Changing a minibinder against a Eubacteriales recombinase family protein

The starting design was an 82-residue minibinder that lay against a largely helical face of a recombinase family protein from Eubacteriales. All structures and binding outcomes described here came from computational prediction, and none was measured in a laboratory.

Target sequence: MDKKVQKRIAFGYNRGFSNNIEINELQAMTVKLIYELYADGESMGSISARFESCSIPSPYNNPKWGKQAISKILSYERYIGDENYPKIIDEELINRVQRVRLEKAK

Starting design: MREELARLLRELNREEPQKAARVFILMSHYARKSTRELRRKAAELLEFARASGSEKVEEIARLFIEEPDEAKEAFEEYLRSQ

In silico complex, binder last:
């Protein structure tokens, strides 16, 4: 019998004692920062550099964030929350980020 | 207020440096914005801190809500002294 392969928990969350999904406080603060800074016009590279200079750990426990790691967080829709995942980012902030992403894609 | 905020920031940075780094980045960002935007963000931080049980962050956020201009000045003085 193959062992069941567990999916990695999304950045911002922990798997709790009862196998429930809980907020990881520090990671959730990091997610909020990424959304807030980007929504106000800061580039993904600038956000990455700032986090690296402050020794804020990346999702892969890598000291370097990289633009793709920031982009992945900005595109993750589960942060709005559902019956299983607590909310980290409200709809207003997600909508602001979406507007910025569309403008930059033009 | 100035001495109280400086003590809270110093203690947060000493006791929970990873949390402090995130709070400092956030408040530095919003200190450059209008007083109303700073106060609004502090209110959001307060709610998050209460939900997370982060008492020192809650106290810091409350100071920015109650006296945003004074708290901003005290925060900037603290950062200059580091």
């Amino acid at each position: 019998m193959d062992k069941k392969v567990q999916k990695r928990i999304a950045f911002g969350y922990n798997r709790g004692f009862s196998n429930n999904i809980e907020i990881n406080e520090l990671q959730a603060m990091t997610v909020k920062l990424i959304y807030e800074l980007y929504a106000d016009g800061e580039s993904m590279g600038s956000i990455s550099a700032r986090f690296e200079s402050c020794s804020i750990p990346s999702p892969y426990n890598n000291p370097k964030w990289g633009k793709q790691a920031i982009s992945k967080i900005l595109s993750y829709e589960r942060y709005i929350g559902d019956e299983n995942y607590p909310k980290i980012i409200d709809e207003e902030l997600i909508n602001r980020v979406q507007r910025v992403r569309l403008e930059k894609a033009k | 207020m100035r001495e109280e905020l400086a003590r809270l920031l110093r203690e947060l940075n000493r006791e929970e440096p990873q949390k402090a780094a995130r709070v400092f980045i956030l408040m530095s960002h919003y200190a450059r914005k209008s007083t109303r935007e700073l106060r609004r963000k502090a209110a959001e931080l307060l709610e998050f801190a209460r939900a997370s049980g982060s008492e020192k962050v809650e106290e810091i956020a409350r100071l920015f809500i109650e006296e945003p201009d004074e708290a901003k000045e005290a925060f900037e003085e603290y950062l200059r002294s580091q």

The binder's second helix made most of the contacts. Its R22 lay against target L26, M29, L33 and I56, while its I25 rested on target L33, R50, F51 and C54. Further along, binder H29, Y30, K33 and K41 made hydrogen bonds or salt bridges with the acidic target residues E36 and D40. From the third helix, binder F48 touched target E25 and M29. Each variant was built on the running best and compared with it.

1. The first variant combined A21T with F48I and ranked far worse. Binder A21 had only grazed target C54, while F48 had covered target E25 and M29. The variant could not be placed on the target with confidence, so its contacts offered no explanation. Crowding by the branched threonine or loss of the aromatic surface may have been responsible. The starting design remained the running best.

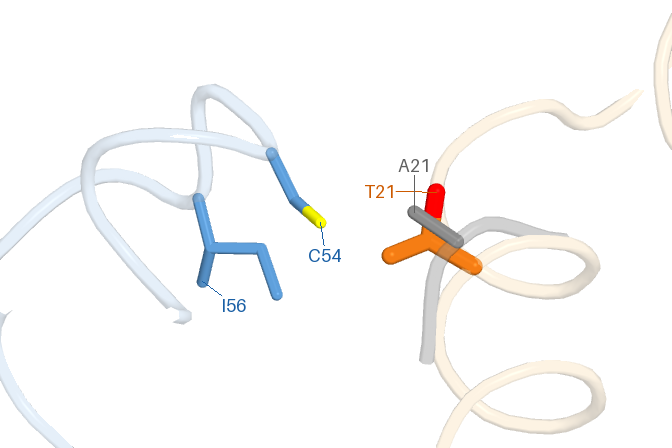
A21T near target C54 and I56, with the variant laid onto the earlier pose, the old side chain in gray, the new one in orange and target residues in blue. Each close-up shows one of several predicted models, with close polar atoms joined by dashes; the text follows the consensus of the predictions, so the two can differ.

2. With R22Q and L26M, the predicted effect was positive. Binder Q22 kept the arginine's hydrogen bonds to target T30 and the backbone of target L26, and still lay against L26 and M29, though no longer L33 or I56. Binder M26 touched target M29, where the leucine had touched L33. Elsewhere, binder I25 reached target I56 and binder Q18 lost its hydrogen bond to the target S55 backbone. Removing a charge from these greasy surroundings may have helped, although the methionine could also have contributed. Both changes were carried forward.

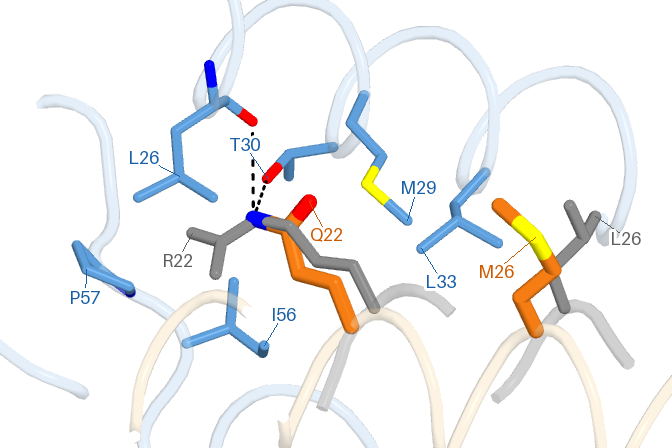
R22Q and L26M with target L26, M29, T30, L33, I56 and P57.

3. Q22F together with E44H ranked far lower. The binder's new phenylalanine met target L26, M29, T30 and I56 but could not make the glutamine's hydrogen bonds. Binder H44 removed a negative charge near target E36 and hardly touched that residue. Easing a repulsion would ordinarily help, so one possibility was that the rigid ring at position 22 fitted poorly. Neither change was kept.

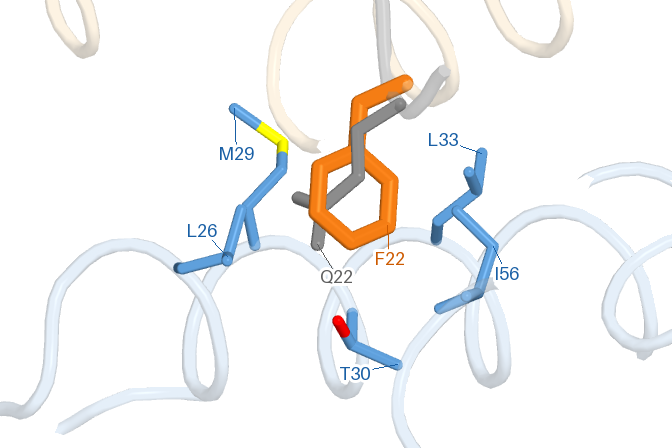
Q22F among target L26, M29, T30, L33 and I56.

4. The variant carrying Q18R and A21N was expected to be a much weaker binder. Binder R18 lay on target L26 and P57, just as the glutamine had. Binder N21 pressed against target C54 and hydrogen-bonded to its backbone, where alanine had only skimmed C54 and I56. The contacts showed no obvious fault, but this was the second poor result with a larger residue at position 21, suggesting limited room there. The running best stood.

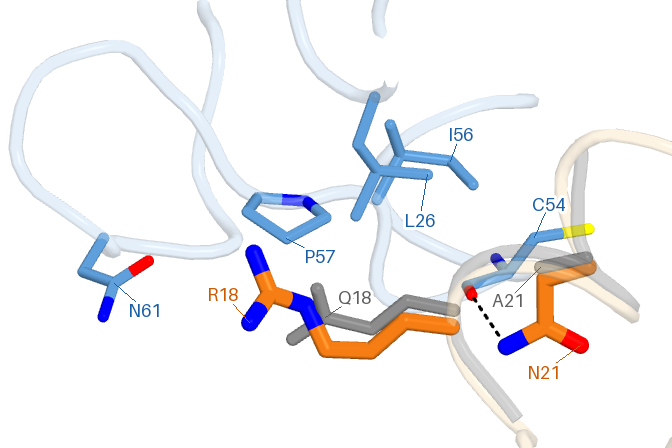
Q18R and A21N beside target L26, C54, I56 and P57.

5. Q22I and I25V came next, and the pair ranked far better. Binder I22 gave up the glutamine's hydrogen bonds, kept its packing against target L26, M29 and T30, and added I56. The smaller binder V25 retained target R50, C54 and I56 and exchanged F51 for L33. Binder A51 also came to rest on target E25. Two compact, branched hydrocarbons plausibly matched this nonpolar patch well, though their contributions could not be separated. The hydrogen bonds at position 22 were evidently dispensable in this setting, and the variant became the running best.

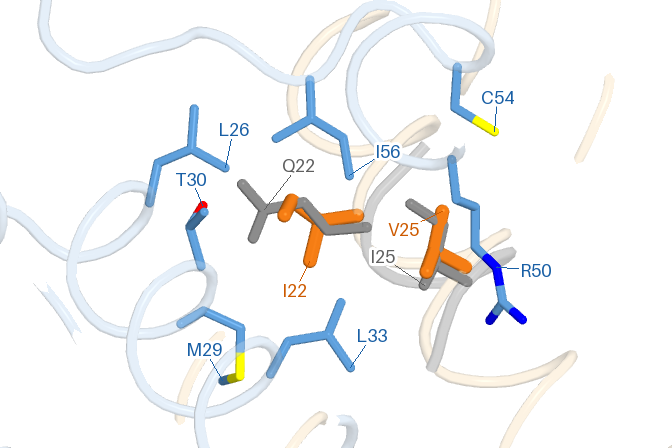
Q22I and I25V against target L26, M29, T30, L33, R50, C54 and I56.

6. After M26R and E44R, the ranking was essentially unchanged. Binder R26 kept the methionine's contact with target L33 but lost M29. Binder R44 replaced a repulsion from target E36 with salt bridges to E36, D90 and E92, and touched L93, while approaching the positive target R96. Binder K19 and K41 gained salt bridges too, but binder I22, Y30 and F48 each lost a contact. Gains and losses may have cancelled, particularly as exposed ion pairs compete with water and often yield little. The changes were not adopted.

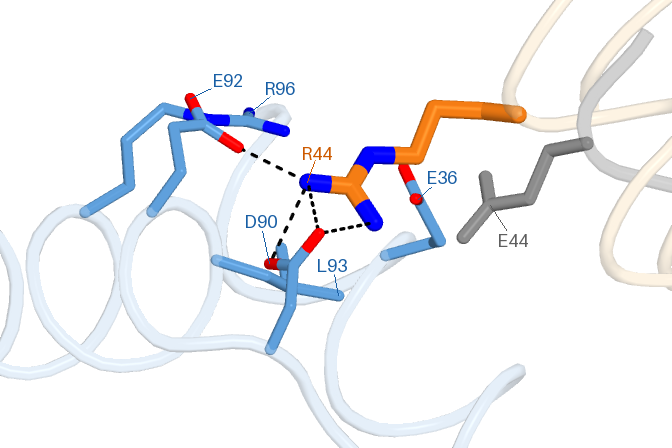
E44R with target E36, D90, E92, L93 and R96, the old binder laid onto the new pose.

7. The predicted effect of K19R with K41S was negative. Binder K19 had scarcely reached target L26, whereas R19 lay against it and paired with target E25. Binder S41, however, was too short to maintain the lysine's salt bridge with target E36. Binder S52 gained a contact with target E25, while binder Q18 and F48 left target L26 and binder I22 left T30. The new ion pair apparently did not repay these losses, and the running best was retained.

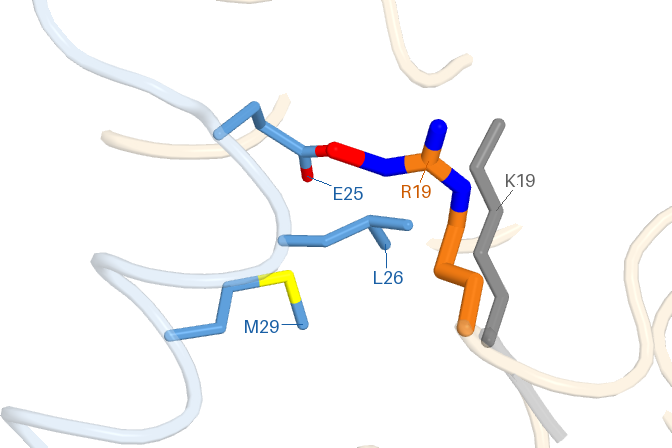
K19R near target E25, L26 and M29.

8. A variant with H29R and K41H ranked much lower. Binder H29 had nestled against target L37 and D40, hydrogen-bonding to the latter. Arginine formed salt bridges with target E36 and D40 but also brought its charge near target R96. Binder H41 lost the bridge to target E36, and binder F48 and A51 slipped off target E25. Charge pairing at position 29 seemed a poor exchange for the original histidine and lysine, so both of those stayed.

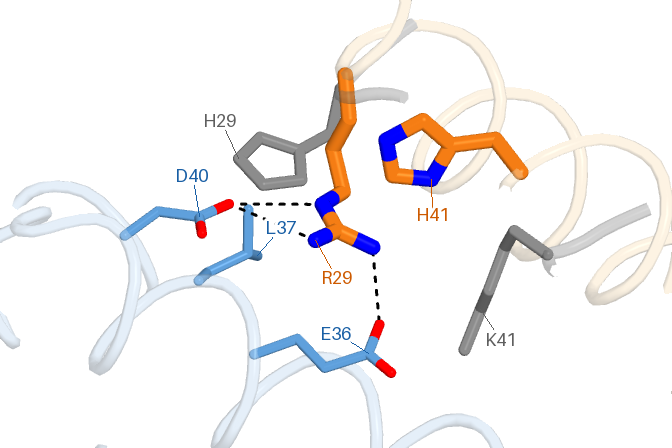
H29R and K41H with target E36, L37 and D40.

9. A21G paired with S52V was expected to be a stronger binder. Binder A21 had by now been resting on target C54 and I56, which glycine only brushed. Binder V52 settled against target E25, where serine had made no lasting contact. Binder I22 also gained target L33, and binder V25 gained F51. Removing the methyl group may have let the helix seat more snugly, in keeping with the poor results for threonine and asparagine, but the added valine surface could equally have helped. Both changes entered the running best.

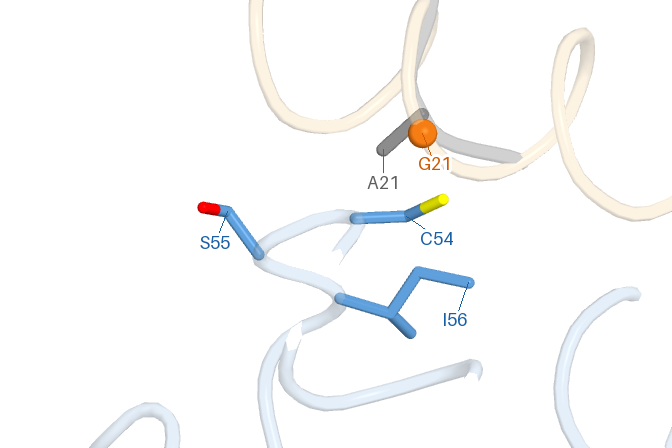
A21G next to target C54, S55 and I56.

10. Combining R32K with K41I gave a strongly negative predicted effect. Binder K32 made no persistent contact, ending the arginine's close approach to the like-charged target R50. Binder I41 had no charge with which to hold target E36 and likewise lost touch. Contacts of binder I22 with target T30 and binder F48 with target E25 also disappeared. Any relief from repulsion was presumably outweighed, and the variant was set aside.

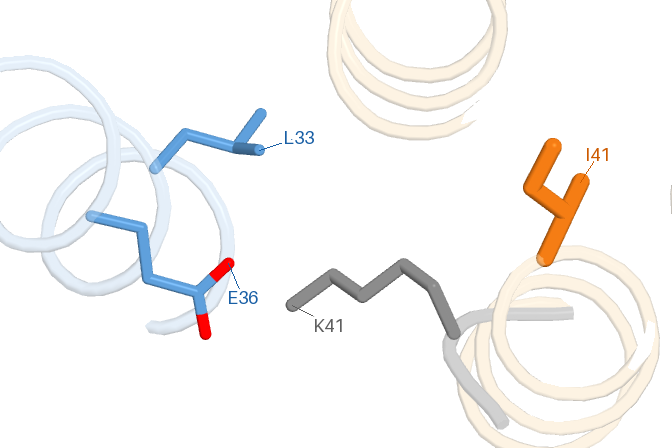
K41I near target L33 and E36.

11. P17I with K33N ranked far worse. Binder P17 had been at the fringe of target C54, and isoleucine made no stable contact. In the binder's loop, N33 lost the lysine's salt bridge to target D40. Binder F24 picked up target C54, but binder I22 lost target T30, and binder F48 and A51 lost target E25. The missing bridge was a plausible cause, although replacing a proline could also have altered the helix. The running best was unchanged.

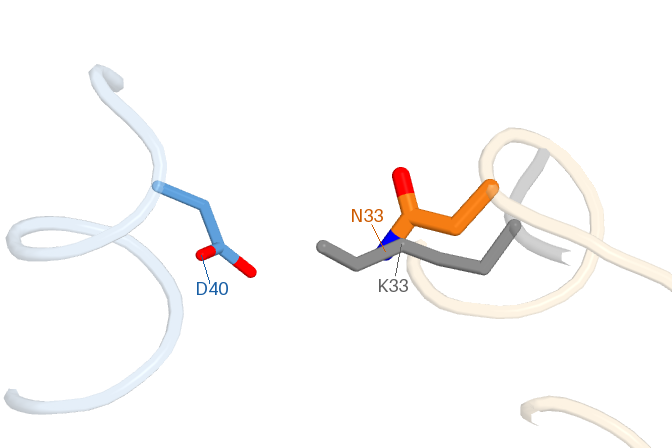
K33N beside target D40.

12. The changes S28D and A31S left the ranking about level. Binder D28 formed a salt bridge with target R50, which serine had hardly reached. Binder position 31 stayed clear of the target as either alanine or serine. The bridge may have been too exposed to count for much, or may have been offset by residues less suited to a helix. Neither change was carried forward.

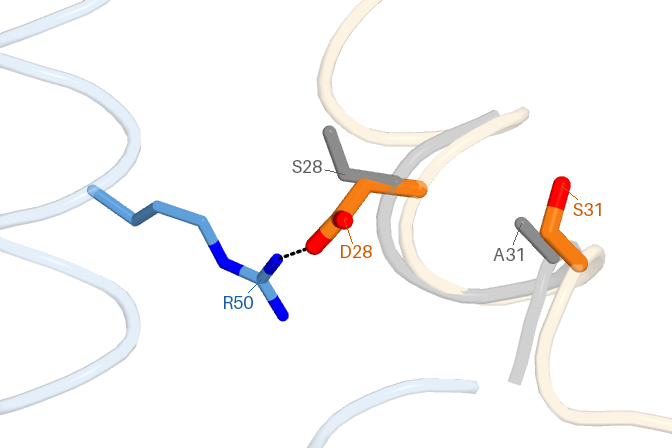
S28D and A31S with target R50.

13. With H29L and K33N, the design was expected to be a far weaker binder. Binder L29 still touched target L37 but lost the histidine's hydrogen bond to target D40, and binder N33 again lacked the salt bridge to it. Binder Y30 also lost its hydrogen bond to target E36, and binder I22 withdrew from target T30 and L33. Stripping D40 of both partners probably loosened the wider interface. The variant was dropped.

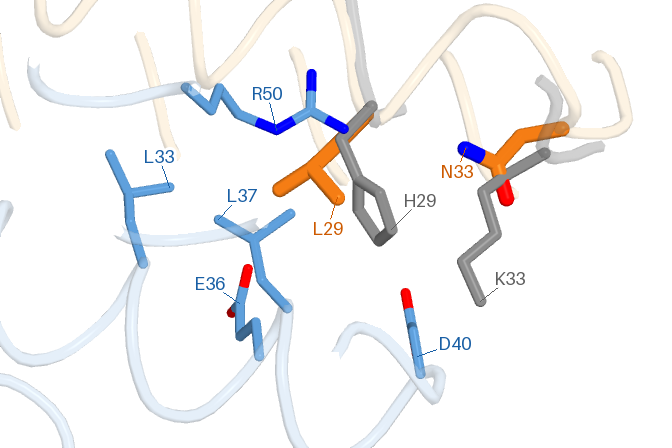
H29L and K33N with target L33, E36, L37, D40 and R50.

14. Q18N and K41R together ranked lower. The shorter binder N18 kept target P57 but no longer reached target L26. Binder R41 preserved the salt bridge with target E36. The lost packing might account for the decline, or arginine might have suited the site less well than lysine despite sharing its charge. The running best stayed in place.

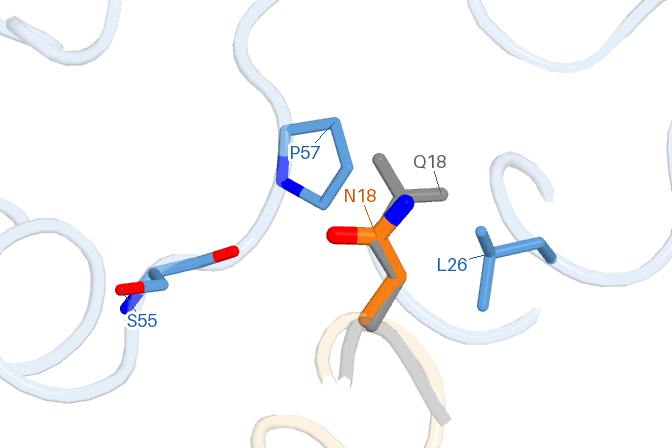
Q18N near target L26, S55 and P57.

15. For V25E with H29W, the predicted effect was sharply negative. Binder E25 paired with target R50 and kept F51, C54 and I56, but lost L33. Binder W29 retained the histidine's contacts, including the hydrogen bond to target D40, and added E36. Binder Q18 came away from target L26. Placing a carboxylate among hydrophobic residues probably cost more than the bridge returned, and the bulky tryptophan may have added strain. Both changes were discarded.

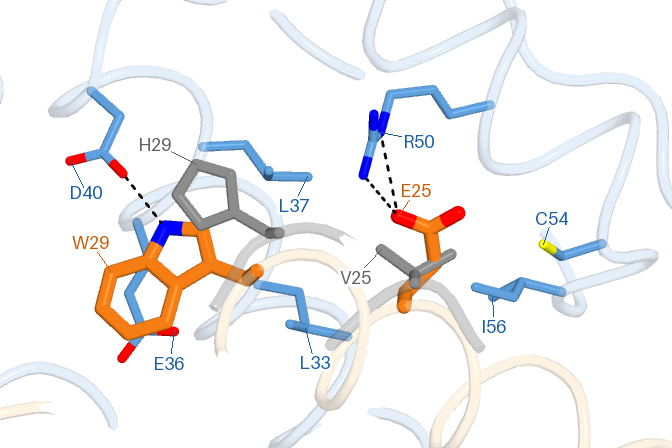
V25E and H29W against target L33, E36, L37, D40, R50, C54 and I56.

16. The variant with S28T and K41M ranked worse. Binder T28 hydrogen-bonded to target R50, previously only just within the serine's reach. Binder M41 resembled lysine in length but lacked its charge and lost target E36. Binder I22 also lost target T30 and L33, and binder F48 lost target E25. As in earlier variants, removing the charge at position 41 accompanied a decline, and the changes were not kept.

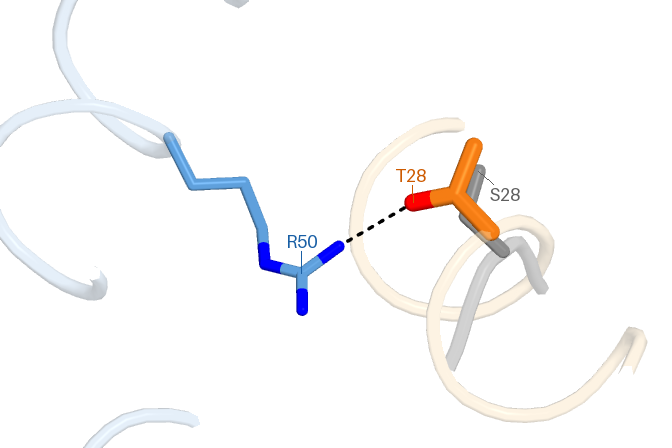
S28T beside target R50.

The overall best was therefore variant 9, which carried A21G, R22I, I25V, L26M and S52V relative to the start. It ranked far better than the starting design, and its interface was predicted with confidence.

Final design: MREELARLLRELNREEPQKAGIVFVMMSHYARKSTRELRRKAAELLEFARAVGSEKVEEIARLFIEEPDEAKEAFEEYLRSQ

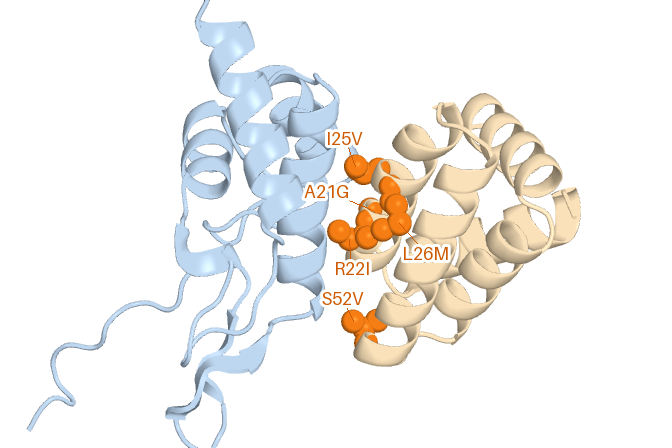
The final complex, with the target in pale blue, the binder in pale orange and side chains that differ from the start as orange spheres.

Because the changes came in pairs, preferences at single positions remained inferences. The predictions favored a compact hydrophobic center, with isoleucine at binder position 22 and valine at 25 covering the patch around target L26, M29, L33, F51, C54 and I56. They favored very little bulk at binder position 21. Around this center, the best design used Q18 against target L26 and P57, M26 against target M29 and L33, and F48, A51 and V52 against target E25.

At the acidic end of the site, the predictions favored keeping binder H29 and K33 on target D40 and binder K41 on target E36, where binder Y30 also made a hydrogen bond. Every variant that replaced H29, K33 or K41 ranked lower. The predictions argued against an aromatic ring at binder position 22, a charge at 25 and residues larger than alanine at 21. They also gave no reason to trade existing packing for extra salt bridges, since no variant that added one ranked higher.